Scientist: The target is DUF721 domain-containing protein: MGEYSLGDALKYFLNHSKLKGYIQALQIEDVWEQIMGKTIAKYTEKIQIQGKTLFISTSMAPLKQELLYQKENIIKRVNETLGENTINNVVIQ

The starting antibody Fv, numbered sequentially along each chain, is: VH: EVQLQQSGAELVKPGASVKISCKASGYSSRFSIDNWVKQSRGKSLEWIGYIFTFDSDTNYNQRFKGKATLTVDKSSSTAYIQLNSLTSEDSAVYYCARGGFFQGDRMAYWGQGTSVTVSS VL: DIVMTQTTSSLSASLGDRVTISCRASQDISNRVNWYQQKPDGTVKLLLYYNFRLMSGVPSRFSGSGSGTDYSLTISNLEPEDIATYYCQQPLGDPWTFGGGTKLEIK

Backbone model:
């Protein structure tokens, strides 16, 4: 009735982990635009979370400088929105 | 902490134009959005629009298109709103407000407000 | 436009009371609600953002709650400095919109 094979349990665990990562990827794009607004989102070429690191890509040098200056505040704001310990580092590409 | 200082009160006649300034001092990102908000006597706050200081891109509440024009002077850290073809319905207090770095979800800093009175 | 409705326009309470100010959005805004305080002299201050997050320097007696379309600002242990008009505001939709305000008075 509620019995699951070892293979089913392992598949569920793996899919749950993949689903969490996928949900975070969708959430970070929405969160980024929500907290930074359309203007900064317009100049953000790519944003994603891998592990506990937020990767932000922009070719606009002045924006890179501002993002670097604001790293700690970005970590704080993202973790406030997505949950504590979601990220602990920011890399600007 | 940023501080926003607005220009003084205006008493004008119908049909005239007025330009209100909002000067920022203290720390301010050059990626700031300057919002403008209207409040008629005894009424709620009404969002007029914003201007992005970096590229002067604007977003207007549809109700204020043609009435309001937003500009910015980066060299003096001053934002402006110009109100045209004034009528008694434009009599209000006008506020500038800024979101700081995280400008997409709040207006963290407010000017003191500028009273505009349109009298016949 | 997302309409923000504060059905109570004026509220009287005694010092030390717990006061709750309601705000309803015309659609689900998923906690995207800010609360502003406007003092009698016209000064405006952001108290709360994202429903329940306090701005720096705002006393912890202010709190936000609710979800979906229904939100509330609560002031515990009302103090004289809390005499003001309180506005909810949504930053989700374009244009940004405010509630009608709730004026808080001391009995």
């Amino acid at each position: 009735m509620g019995e699951y094979s070892l293979g089913d349990a392992l598949k569920y665990f793996l899919n749950h982990s993949k689903l969490k990562g996928y949900i975070q990827a969708l959430q970070i794009e929405d969160v980024w635009e929500q907290i930074m607004g359309k203007t900064i989102a317009k100049y953000t070429e790519k944003i994603q979370i891998q592990g506990k690191t937020l990767f932000i890509s922009t070719s606009m040098a002045p924006l890179k400088q501002e993002l670097l200056y604001q790293k700690e505040n970005i970590i704080k704001r993202v973790n406030e929105t997505l949950g504590e310990n979601t990220i602990n580092n920011v890399v600007i590409q | 902490e940023v501080q926003l200082q607005q220009s003084g009160a205006e008493l004008v006649k119908p049909g005239a134009s007025v330009k209100i300034s909002c000067k920022a001092s203290g720390y301010s990102s050059r990626f700031s959005i300057d919002n403008w908000v209207k409040q008629s006597r005894g009424k709620s706050l009404e969002w007029i629009g914003y201007i992005f200081t970096f590229d002067s891109d604007t977003n207007y509440n549809q109700r204020f298109k043609g009435k309001a024009t937003l500009t910015v002077d980066k060299s003096s850290s001053t934002a402006y709103i110009q109100l045209n073809s004034l009528t008694s319905e434009d009599s209000a207090v006008y506020y500038c407000a800024r979101g700081g770095f995280f400008q997409g979800d709040r207006m963290a800093y407010w000017g003191q407000g500028t009273s505009v009175t349109v009298s016949s | 436009d997302i309409v923000m409705t504060q059905t109570t326009s004026s509220l009287s309470a005694s010092l030390g009371d717990r006061v709750t100010i309601s705000c309803r959005a015309s659609q689900d805004i998923s906690n995207r609600v800010n609360w502003y305080q406007q003092k009698p002299d016209g000064t405006v201050k952001l108290l709360l953002y994202y429903n329940f997050r306090l701005m720096s320097g705002v006393p912890s007696r202010f709190s936000g709650s609710g979800s979906g379309t229904d939100y509330s600002l609560t002031i515990s242990n009302l103090e004289p400095e809390d005499i003001a008009t309180y506005y909810c505001q949504q930053p989700l939709g374009d244009p940004w919109t405010f509630g009608g305000g709730t004026k808080l008075e001391i009995k």

Colleague: All structures and binding effects here are model predictions, with no assay behind them.

Scientist: What does HC F52Y in CDR-H2 do?

Colleague: It comes out behind in the prediction. Phe52 lies against target Thr39, Ile40 and Tyr43. Tyrosine adds a hydrogen bond to the target's Met36 backbone but gives up Tyr43. HC Tyr27's contacts with target Tyr69 and Gln70 also go, as does LC Arg32's salt bridge to target Asp30, so the new bond apparently doesn't cover the losses.

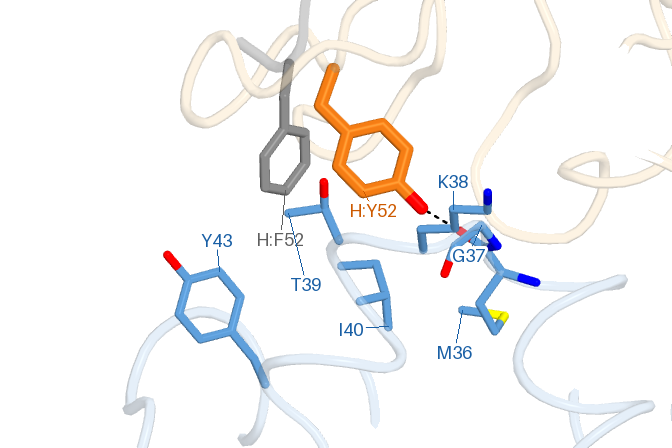
HC F52Y beside target Met36, Thr39, Ile40 and Tyr43, with the old side chain gray, the new one orange and target residues blue. Each close-up shows one of several predicted models, with close polar atoms joined by dashes; the text goes by what most predictions agree on, which may be fewer bonds.

Scientist: How about HC Y50F, F101N and D105H together?

Colleague: The calculation disfavors them. In CDR-H3, Phe101 nestles against target Met36, Glu66, Leu67 and Gln70, whereas the small, polar asparagine only grazes Glu66, and the pose shifts. Positions 50 and 105 remain marginal. Lost hydrophobic packing is a plausible cause, though no change is isolated.

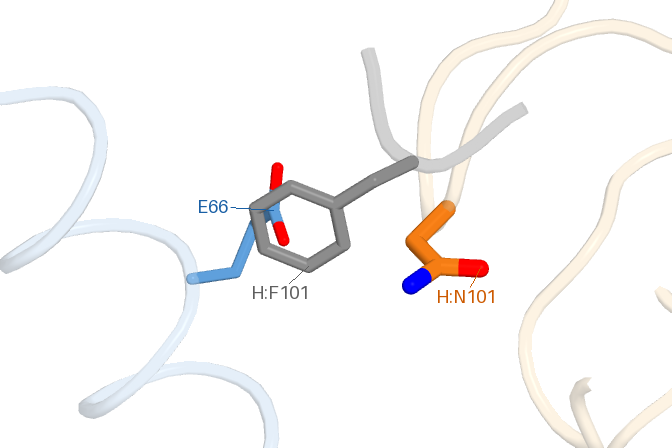
HC F101N near target Glu66, with the old binder overlaid on the new pose.

Scientist: And HC D105W alone?

Colleague: It is predicted to be harmful. In CDR-H3, Asp105 just brushes target Gln34, while tryptophan rests on Gly37 and hydrogen-bonds to the Glu33 backbone. Those added contacts don't explain the decline.

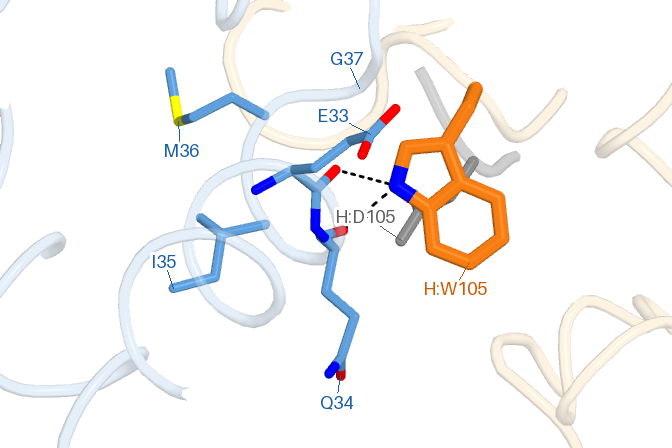
HC D105W along target Glu33 to Gly37, with the old binder overlaid on the new pose.

Scientist: What happens with LC R53V in CDR-L2?

Colleague: This variant falls behind the parent in the prediction. Arg53 skims target Glu80 and Thr81; valine skims Gln34 instead, and HC Ser29 gains a hydrogen bond to target Glu66. Removing a positive charge near acidic Glu80 may matter, but the evidence is thin.

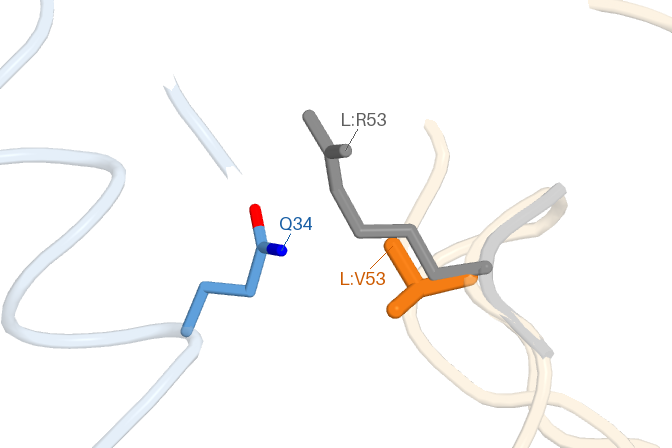
LC R53V near target Gln34, with the old binder overlaid on the new pose.

Scientist: What about HC F54D in CDR-H2?

Colleague: The calculation strongly disfavors it. Phe54 covers target Met60, whereas aspartate hardly reaches Met60 or Tyr43. HC Phe31 also loses target Ile40, though HC Tyr50 and Phe52 pick up target Lys38. A short, charged side chain is probably a poor partner for methionine's greasy surface.

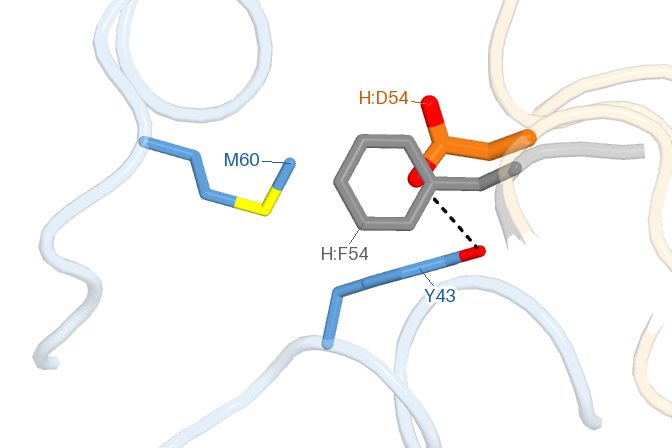
HC F54D near target Tyr43 and Met60, with the old binder overlaid on the new pose.

Scientist: Suppose HC F52L and D105F are combined with LC L92Y.

Colleague: They come out far behind in the prediction, with no reliable pose. In the parent, Phe52 meets target Thr39, Ile40 and Tyr43, Asp105 is peripheral, and Leu92 in CDR-L3 has no consistent contact. Without new contacts to compare, the cause stays open.

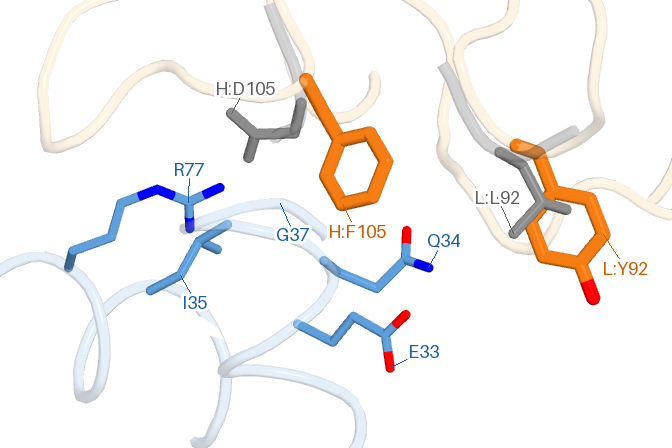
HC D105F and LC L92Y overlaid on the parent's pose, with target Glu33, Gln34, Ile35, Gly37 and Arg77.

Scientist: How do HC S29H and F102E fare with LC Y49Q?

Colleague: They are predicted to be very harmful, and the binding position becomes uncertain. Ser29 in CDR-H1 and framework Tyr49 have only glancing contacts, but Phe102 in CDR-H3 sits among target Ile35, Met36, Asn73, Ile74 and Arg77. Putting a charge into that largely hydrophobic pocket is the likeliest problem.

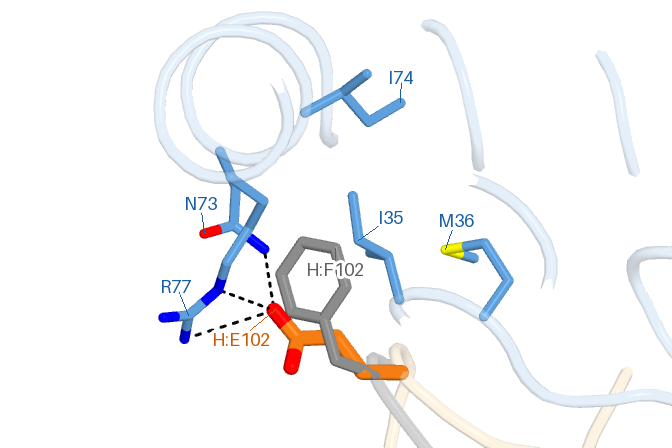
HC F102E with target Ile35, Met36, Asn73, Ile74 and Arg77.

Scientist: And HC Y50L with LC R32H and L92V?

Colleague: That set is heavily disfavored by the calculation. Arg32 in CDR-L1 forms a salt bridge with target Asp30, while the shorter, mostly neutral histidine merely brushes Gln34. Position 50 loses its light touch on target Thr39, position 92 stays unengaged, and HC Phe52 loses target Ile40. The broken charge pair may contribute.

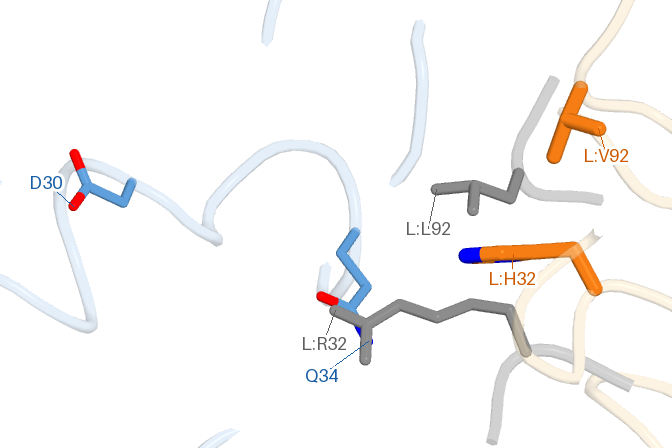
LC R32H and L92V with target Asp30 and Gln34.

Scientist: What comes of HC F52T and R106E plus LC R53N?

Colleague: The prediction puts them far behind. None of the new residues holds a consistent contact. Glutamate removes the like-charge pairing of CDR-H3 Arg106 with target Arg77 but forms no salt bridge. Threonine abandons target Thr39, Ile40 and Tyr43, which may outweigh gains such as LC Tyr49's hydrogen bond to Arg77.

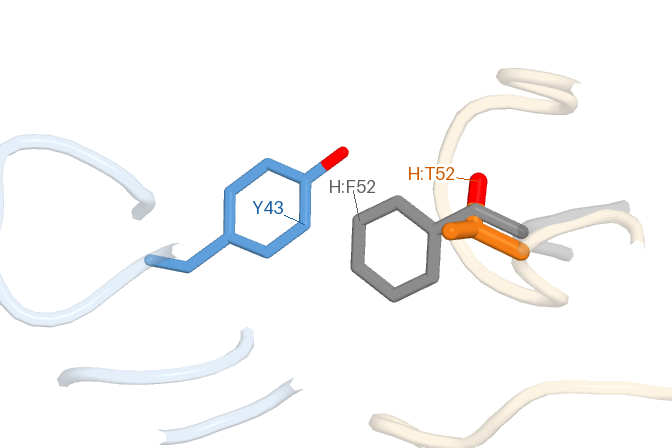
HC F52T near target Tyr43, with the old binder overlaid on the new pose.

Scientist: What about HC F101M and F102Y with LC R32P?

Colleague: These are predicted to be severely harmful, leaving no dependable pose. Both phenylalanines around target Met36 are altered, and proline cannot replace the salt bridge to target Asp30. Any of these could be responsible.

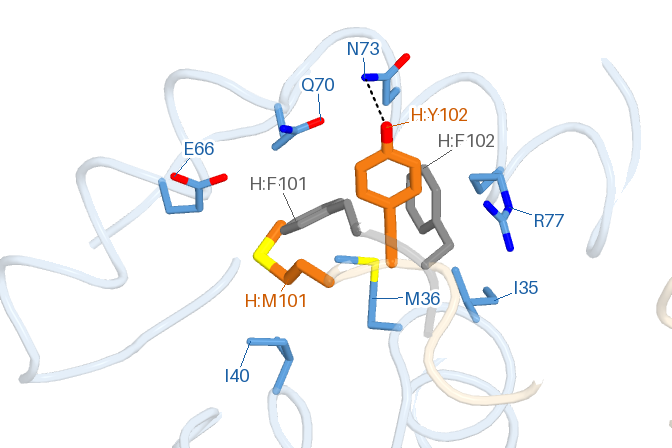
HC F101M and F102Y near target Ile35, Met36, Glu66, Gln70 and Arg77.

Scientist: How about HC F52I with LC P91T and L92Y?

Colleague: This variant comes out ahead in the prediction and becomes the parent. Ile52 keeps target Thr39 and Tyr43 but releases Ile40, which HC Ile33 picks up. Tyr92, unlike the leucine, hydrogen-bonds to target Lys38 through its own backbone, while position 91 stays unengaged. HC Asp57 gains a hydrogen bond to target Tyr43, and HC Arg106 no longer crowds target Arg77, although HC Tyr27 loses Tyr69 and Gln70. No single change can take the credit, and L92Y also appeared in a disfavored combination.

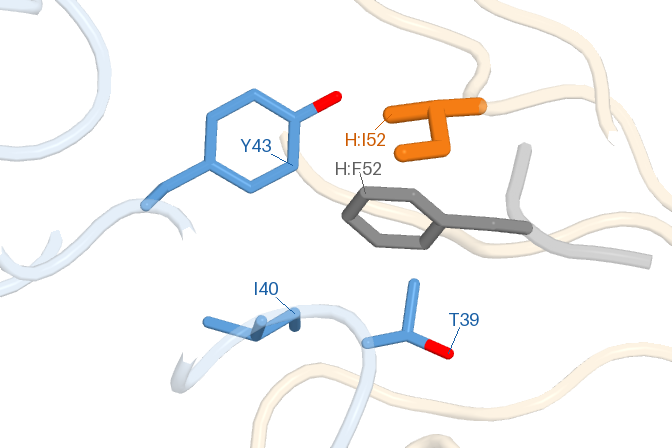
HC F52I with target Thr39, Ile40 and Tyr43.

Scientist: From that parent, what does HC F102G do?

Colleague: It is predicted to be very harmful, and no trustworthy pose remains. Glycine removes the ring that fills the space among target Ile35, Met36, Gln70, Asn73, Ile74 and Arg77, and may loosen the loop too. As a lone change, it points to Phe102 as an anchor.

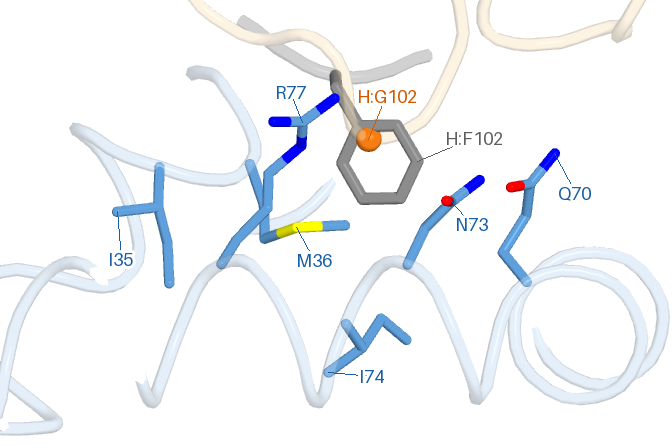
HC F102G with target Ile35, Met36, Gln70, Asn73, Ile74 and Arg77.

Scientist: And HC F31I in CDR-H1?

Colleague: The calculation favors it, so it joins the parent. Phe31 spreads across target Ile40, Met60, Pro62 and Leu63, whereas isoleucine settles against Leu63 and Glu66. HC Gln103 gains a hydrogen bond to the target's Ile35 backbone, while HC Phe101 loses target Ile40. The compact, branched side chain may let the neighboring loops seat better.

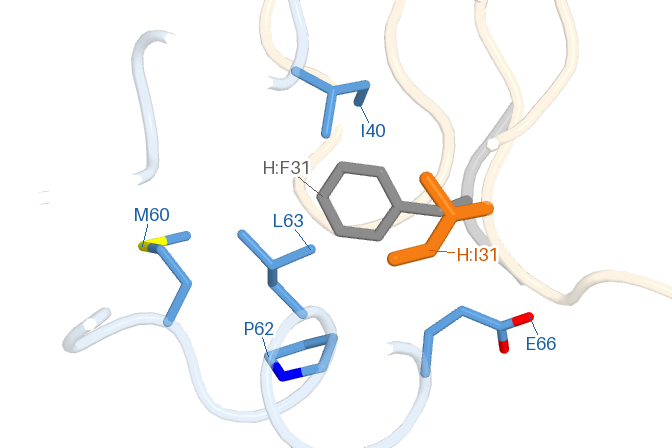
HC F31I with target Ile40, Met60, Pro62, Leu63 and Glu66.

Scientist: What about HC I33D in the same loop?

Colleague: It lands far behind in the prediction. Ile33 leans on target Thr39 and Ile40, and aspartate holds neither. HC Ile31 trades target Glu66 for Ile40, Met60 and Pro62, and HC Ser29 loses its bond to Glu66. A carboxylate probably can't replace that nonpolar packing.

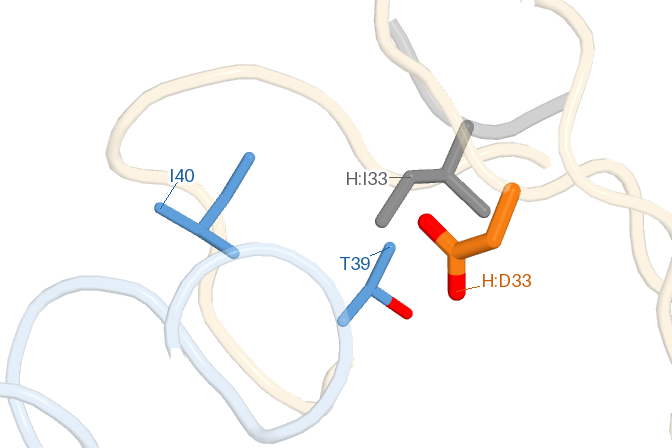
HC I33D with target Thr39 and Ile40.

Scientist: How does HC F54Y fare?

Colleague: It is strongly disfavored by the calculation. Phe54 now touches target Tyr43, Met60 and Pro62; tyrosine keeps the latter two but loses Tyr43. HC Ser29 and Ile31 also lose target Glu66. Taken with the aspartate result, this suggests the site dislikes polar groups, even a hydroxyl.

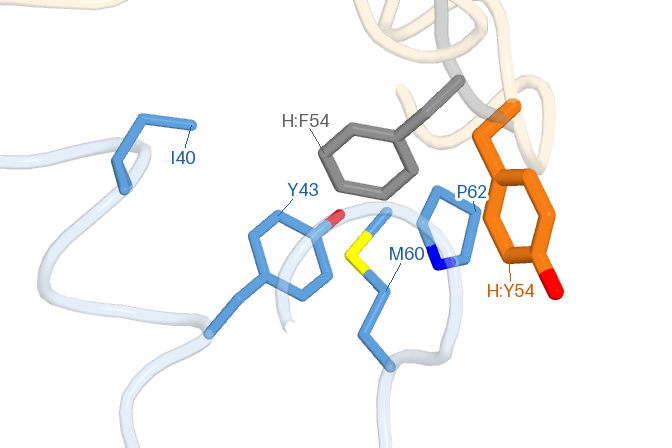
HC F54Y with target Ile40, Tyr43, Met60 and Pro62.

Scientist: And HC I31L?

Colleague: That is predicted to be harmful. Leucine keeps target Leu63 but loses Glu66. HC Gln103 swaps a hydrogen bond with the target's Gln34 backbone for one with Arg77, and HC Tyr27 regains target Tyr69. Since leucine and isoleucine are isomers, the branch position probably matters.

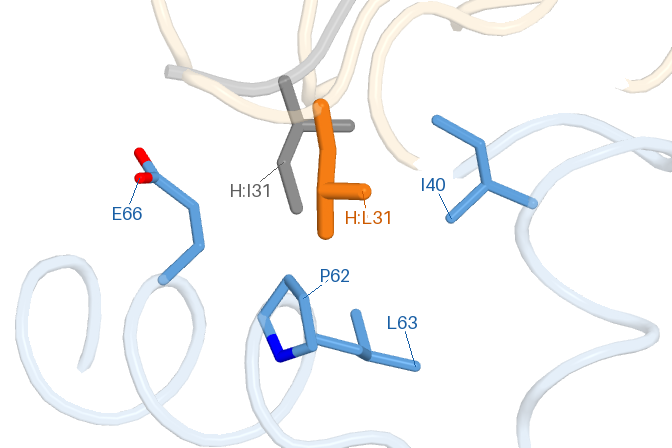
HC I31L with target Ile40, Pro62, Leu63 and Glu66.

Scientist: Which design is best overall?

Colleague: The one carrying HC F31I and F52I with LC P91T and L92Y, which comes out far ahead of the start in the prediction, with a confidently modelled interface: VH: EVQLQQSGAELVKPGASVKISCKASGYSSRISIDNWVKQSRGKSLEWIGYIITFDSDTNYNQRFKGKATLTVDKSSSTAYIQLNSLTSEDSAVYYCARGGFFQGDRMAYWGQGTSVTVSS VL: DIVMTQTTSSLSASLGDRVTISCRASQDISNRVNWYQQKPDGTVKLLLYYNFRLMSGVPSRFSGSGSGTDYSLTISNLEPEDIATYYCQQTYGDPWTFGGGTKLEIK

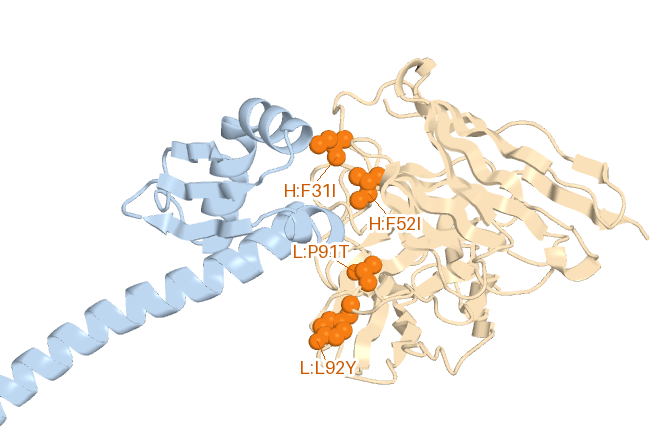
The whole final complex, with the target pale blue, the binder pale orange and side chains that differ from the start as orange spheres.

Scientist: So what does this target want from a binder?

Colleague: The predictions favor hydrophobic side chains fitted closely to its helices. HC Phe101 and Phe102 flank target Met36, reaching Leu67 and Ile74 respectively. HC Phe54 covers target Tyr43, Met60 and Pro62. Isoleucine suits HC 31, against target Leu63 and Glu66, and HC 33, against Thr39 and Ile40. At HC 52 it is supported only in combination.

Polar contacts surround that core. HC Gln103, Gly104 and Asp105 hydrogen-bond along the target's backbone between Gln34 and Thr39, LC Tyr92's backbone meets target Lys38, and LC Arg32 pairs with target Asp30 and Glu33.

The calculations argue against aspartate at HC 33 or 54, tyrosine at HC 52 or 54, tryptophan at HC 105, valine at LC 53, and removing the ring at HC 102. Throughout, they appear to reward fit more than extra contacts.